The starting design is a helical minibinder of 63 residues, modelled against a bacterial DUF1330 domain-containing protein.

Target sequence: MSAYIIADTHITNPQIYDEYKRQVAPLIAKFGGRFLVRGGHHELLEGSLPVQRLVVIEFPSMQVLKDWYHSPEYAPLLAMRQPAATDHLIAVEGC

Starting binder: QSLEEEIVEFWARLLGVSKEEARRRIEEAAGPKKDELAERAMEKSRKYGYSPALWFYALVKQQ

Co-folded model of the target and the binder:
Amino acid sequence: MSAYIIADTHITNPQIYDEYKRQVAPLIAKFGGRFLVRGGHHELLEGSLPVQRLVVIEFPSMQVLKDWYHSPEYAPLLAMRQPAATDHLIAVEGC
Amino acid sequence: QSLEEEIVEFWARLLGVSKEEARRRIEEAAGPKKDELAERAMEKSRKYGYSPALWFYALVKQQ
Repeated sequence: MSAYIIADTHITNPQIYDEYKRQVAPLIAKFGGRFLVRGGHHELLEGSLPVQRLVVIEFPSMQVLKDWYHSPEYAPLLAMRQPAATDHLIAVEGC
Repeated sequence: QSLEEEIVEFWARLLGVSKEEARRRIEEAAGPKKDELAERAMEKSRKYGYSPALWFYALVKQQ
């Protein structure tokens, strides 16, 4: 059962965030993840959903998603991302 | 360029501060462990990739 990172990102240091983006992509791929949405255009159809930059990443399972998030290889990229952006991330299991 | 200078430059860019302020924050955060953490950062860089300056920052934040 696939699992998903859904993130809303407000970039505060674009140069550092660009470095993060380049380095995190091959790591996500190594864990079998793939980007489904990476800052694509979004439109509000109903109600209120205040998002800025949306990211959706698919992983083969919740366990693999968690293995990536908690991996030693991700730890320094996480440390780099946090001062460069304000993020809200959730992990959610798919159907 | 020396590892110390790379670390100062990285912290200045990351935090949006001057190099002088970055030096103060590095000393405050790492203090007497600065040389130990720099050595570990080089070891991590060789093993996992990324720059030693990034690893130094990450190791400081894990303390």

The binder's first helix sets R13 and L14 against target N13 and I16. Its third helix, a loop and its fourth helix cover the target from P72 to M80. All structures and binding effects here are computed estimates that only experiments could confirm. Each round edits the baseline, the best design so far.

Binder Y48 rests on target P72 and E73. Is binding weaker or stronger with Y48W?

Result: Weaker, by prediction. Tryptophan keeps both contacts, but binder R13 loses its salt bridge to target E19. The local contacts do not explain this distant change.

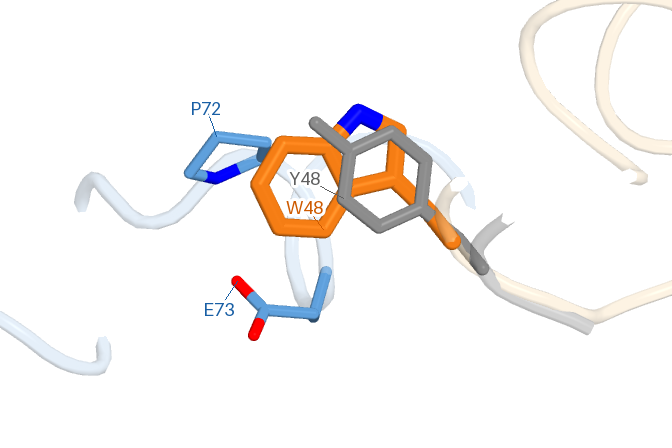
Y48W beside target P72 and E73, with the old side chain gray, the new one orange and target residues blue. In every panel, a dashed line is a polar contact in that particular model; some don't hold up in repeat predictions, and the text doesn't count them.

Binder L15 grazes target P83. What should we expect from L15M?

Result: Binding is likely impaired. Methionine finds no steady contact, and the same salt bridge disappears. The more flexible side chain may support this region less well.

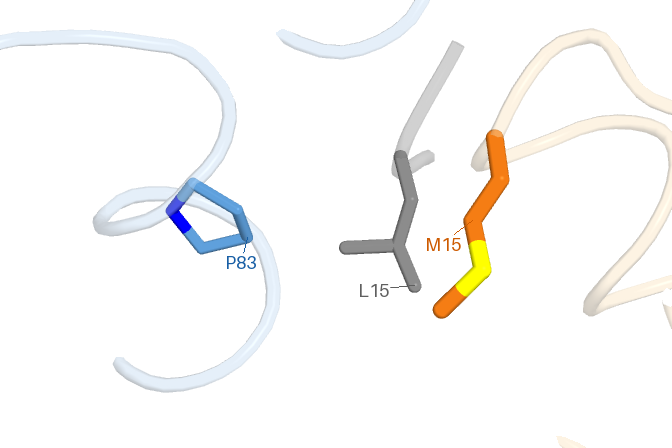
L15M near target P83.

Binder L14 packs against target I16, M80 and P83, with a backbone hydrogen bond to target N13. Which binds more strongly, L14M or the baseline?

Result: The baseline, as modelled. Methionine keeps I16 and M80 but loses P83, and neither it nor binder R13 bonds to N13 any longer. Branched leucine probably fits better.

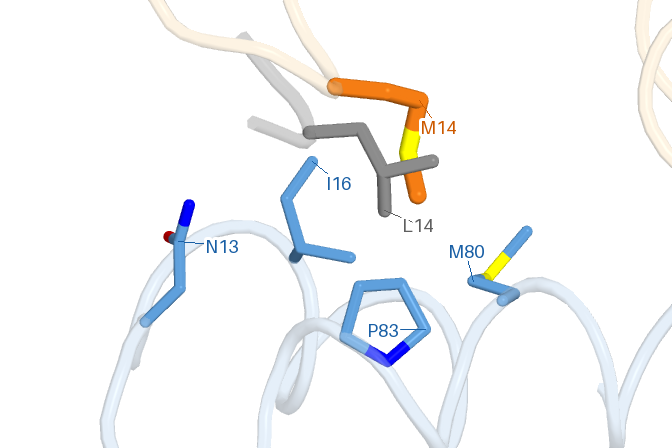
L14M among target N13, I16, M80 and P83.

Is the interaction reinforced by L14F with L15A, which replaces both of those binder leucines?

Result: No, it is predicted to be badly undermined. No reliable binding pose emerges. The ring may crowd the site or alanine may remove support, but the pair cannot be separated.

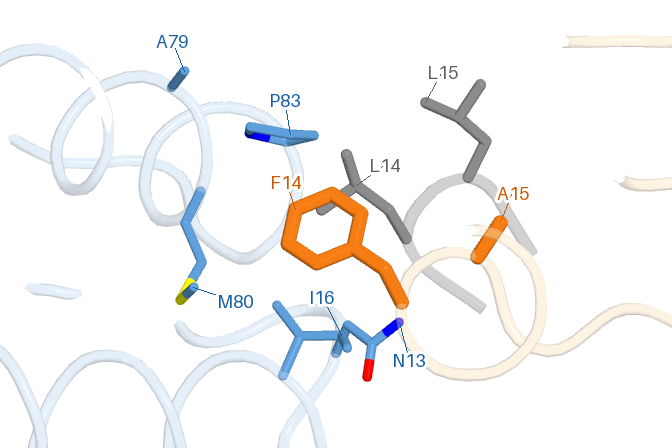
L14F and L15A near target I16, M80 and P83.

Binder F10 brushes target M80, while binder L54 sits on target P76 and M80. Weaker or stronger with F10Y and L54W?

Result: Much weaker, by prediction. The binder has no dependable placement, and this round alone cannot say which edit is responsible.

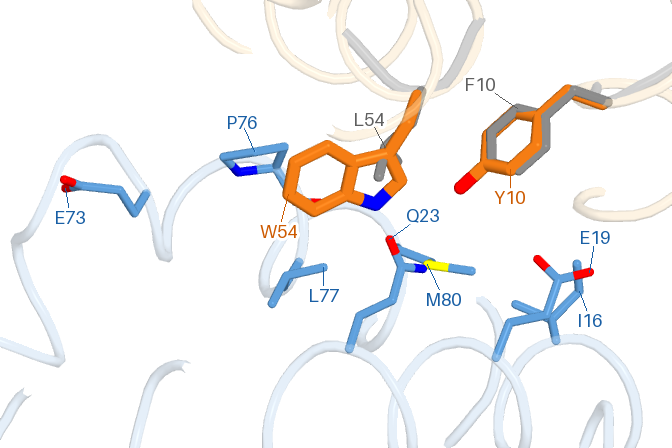
F10Y and L54W near target E19, Q23, P76 and M80.

What should we expect from F10Y alone, at that light contact with target M80?

Result: Binding is likely improved, and F10Y enters the baseline. Tyrosine packs against target E19 and hydrogen-bonds to it, plausibly through the added hydroxyl. Binder L14, L54 and Y57 gain contacts with target E19, Q23 and M80, respectively, while the backbone bonds to target N13 and binder R13's contact with target I16 go. This implicates L54W in the previous round, perhaps through its bulk.

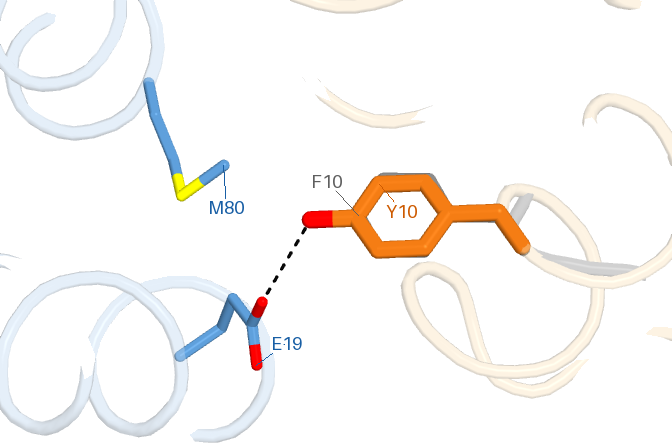
F10Y with target E19 and M80.

Binder W55 lies against target P76. Which binds more strongly, W55Y or the baseline?

Result: The baseline, by a wide predicted margin. The variant finds no convincing pose. Tryptophan's broad double ring may cover the proline, or brace the binder, as a smaller side chain cannot.

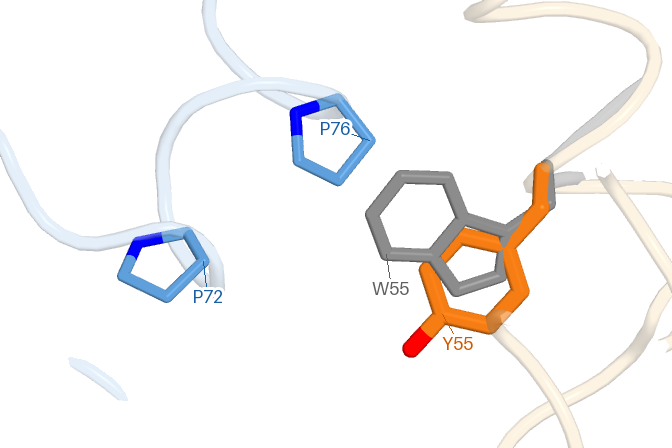
W55Y near target P72 and P76.

Binder K61 only skims target A79. Is the interaction reinforced by K61L?

Result: Yes, likely reinforced, so K61L is kept. Leucine packs onto A79, whose methyl group presumably suits a nonpolar neighbour better than a charged one.

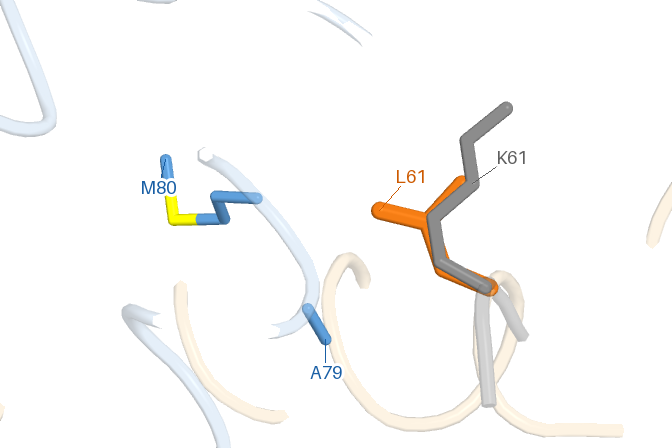
K61L beside target A79 and M80.

Binder L14 now contacts target I16, E19 and M80. Weaker or stronger with L14V?

Result: Weaker, as computed. Valine retains only E19, although binder L15 picks up target I16. With methionine also falling short, leucine's reach and shape both seem to matter.

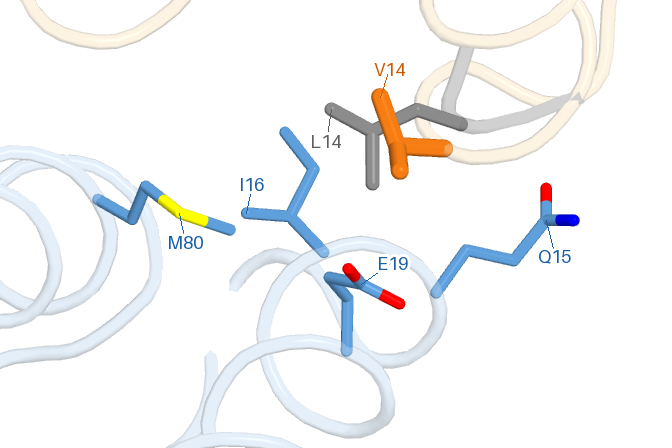
L14V among target I16, E19 and M80.

Binder L15 sits at the edge of target Q15 and I16. What should we expect from L15P?

Result: Binding is likely severely impaired, with no trustworthy pose. Proline lacks a backbone hydrogen-bond donor and may distort the end of the first helix.

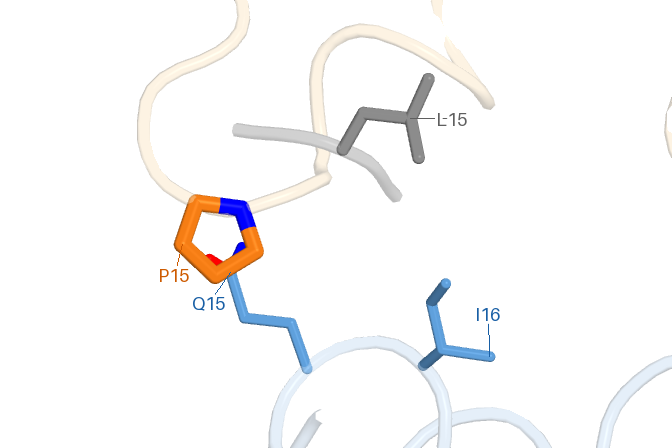
L15P near target Q15 and I16.

G16, in a binder loop, grazes target Q15, and binder W55 covers target P76. Which binds more strongly, G16Q with W55V or the baseline?

Result: The baseline, by prediction. The new glutamine packs against target Q15, but valine has no steady target contact. Losing the P76 contact is a plausible cause, though neither edit is isolated.

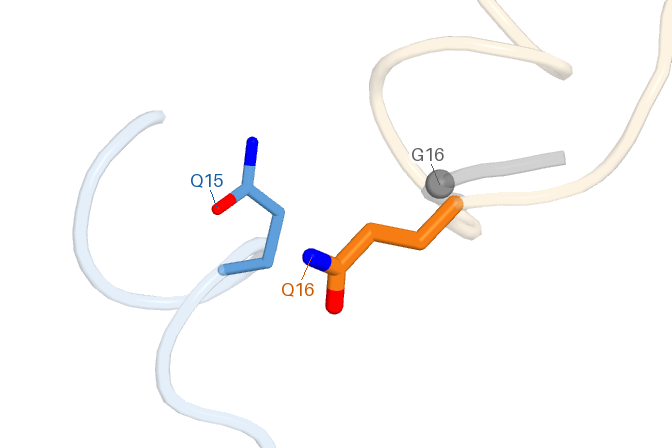
G16Q beside target Q15.

Binder Y48 meets target P72 and E73, and binder Q62 meets target A79. Is the interaction reinforced by Y48W with Q62M?

Result: Yes, likely reinforced, and both edits carry forward. Each keeps its partners. Methionine may suit nonpolar A79 better than glutamine does, but this round cannot divide the credit.

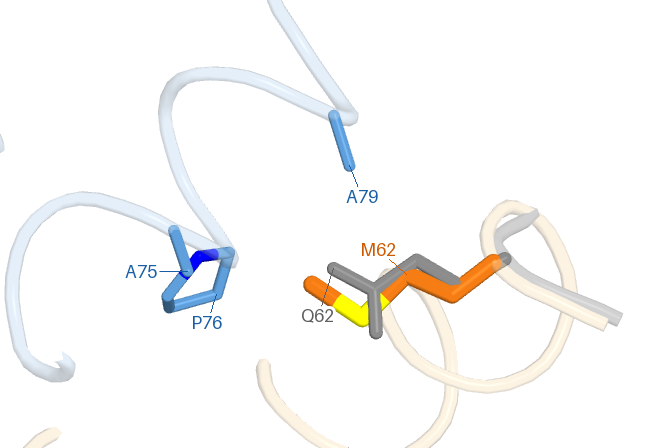
Q62M near target A75, P76 and A79.

Binder R13 now lies close to target R22, another positive charge. Weaker or stronger with R13Q?

Result: Neither, as modelled, so arginine stays. Glutamine removes the like-charge pairing but only brushes target Q15. Any repulsion apparently costs little.

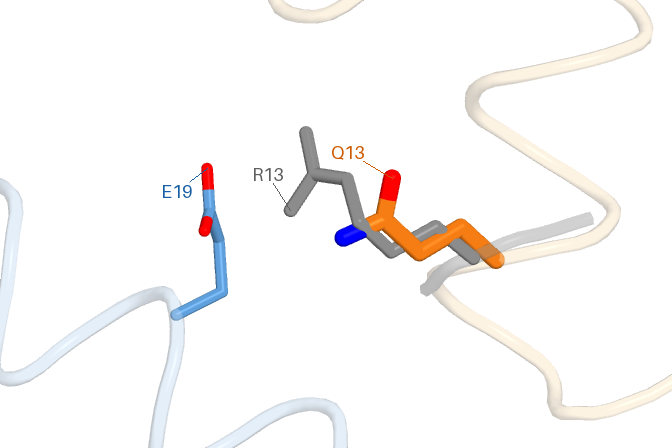
R13Q near target E19.

Binder Y57 packs against target M80. What should we expect from Y57L?

Result: Binding is likely greatly impaired. Leucine hardly reaches M80. Aromatic rings pair well with methionine, so being nonpolar is probably not enough here.

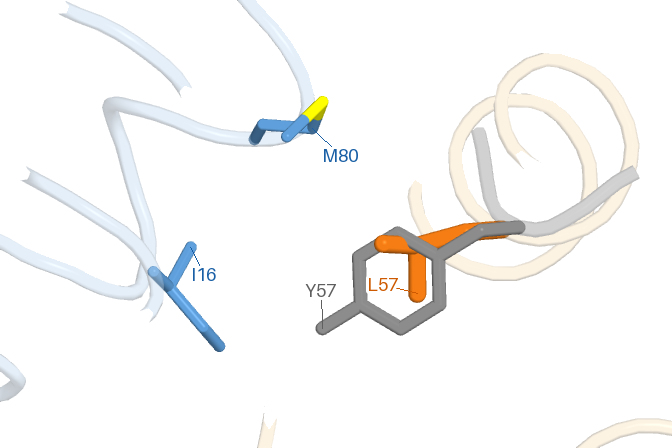
Y57L near target I16 and M80.

Binder W48 rests on target P72 and E73. Which binds more strongly, the W48Y reversal or the baseline?

Result: Neither; the predictions look equivalent, and tryptophan stays. Tyrosine makes the same contacts. Since this variant retains M62, the earlier paired gain appears to come from Q62M.

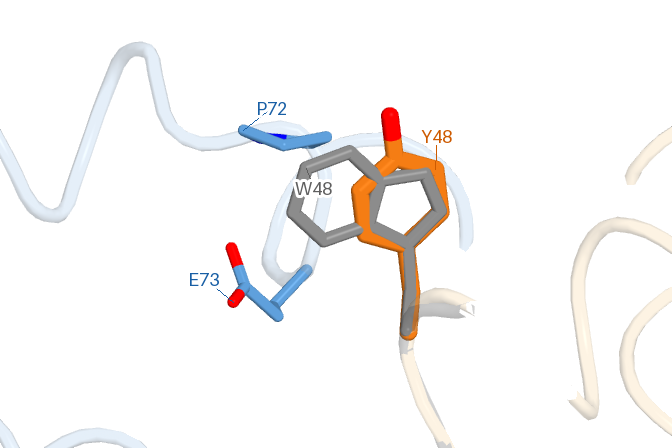
W48Y beside target P72 and E73.

Is the interaction reinforced by Y57D, where the binder's tyrosine meets target M80?

Result: No, it is predicted to be badly undermined, with no reliable pose. Aspartate is short and charged beside a nonpolar partner. Like leucine, it probably cannot replace the ring's packing surface.

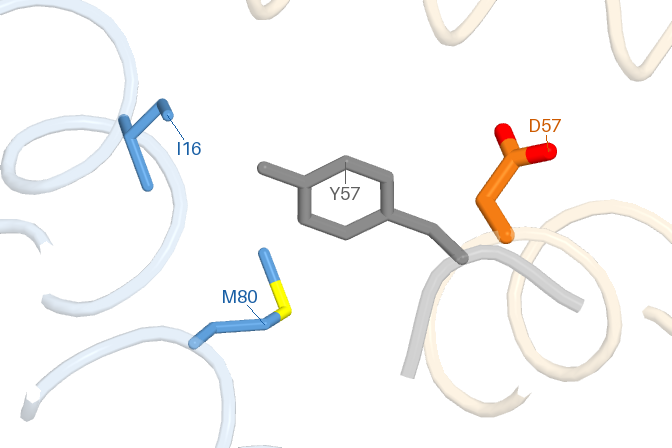
Y57D near target I16 and M80.

Binder A58 nestles against target P76. Weaker or stronger with A58G?

Result: Much weaker, by prediction, and no convincing pose remains. Glycine removes the contacting methyl group and tends to loosen helices; either effect could contribute.

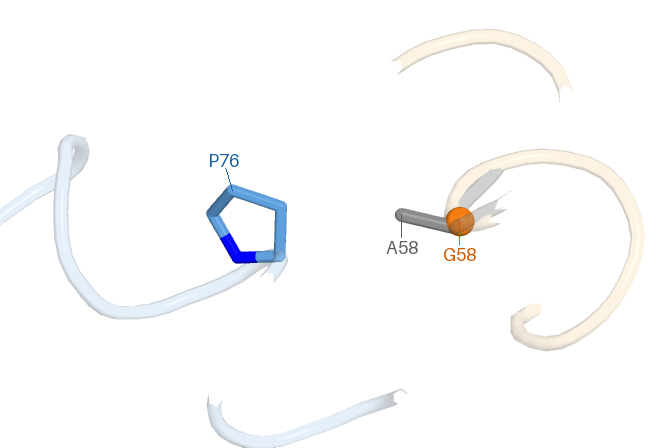
A58G beside target P76.

The best design overall carries F10Y, Y48W, K61L and Q62M. It is predicted to bind far better than the start, with a confidently modelled interface.

Final binder: QSLEEEIVEYWARLLGVSKEEARRRIEEAAGPKKDELAERAMEKSRKWGYSPALWFYALVLMQ

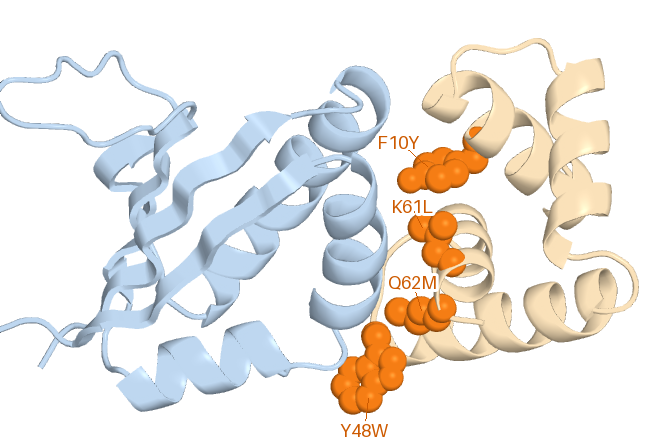
The final complex, with the target pale blue, the binder pale orange and side chains that differ from the start as orange spheres.

The predictions favor a binder that covers the target's nonpolar P76, L77, A79 and M80 with closely fitted side chains. That means tryptophan at binder position 55 and alanine at 58 against target P76, tyrosine at 57 against target M80, and leucine at 61 and methionine at 62 against target A79. Binder L54 bridges target Q23, L77 and M80. Binder Y50, never varied, adds packing and a hydrogen bond to the backbone of target E73.

On the binder's first helix, they favor tyrosine at 10 to hydrogen-bond with target E19, leucine at 14 to span target I16, E19 and M80, and leucine at 15. In the final setting, binder position 48 accepts tyrosine or tryptophan, and 13 accepts arginine or glutamine. The predictions argue against shrinking binder residues 55, 57 or 58, placing aspartate at 57 or proline at 15, replacing L14 and, by inference, putting tryptophan at 54.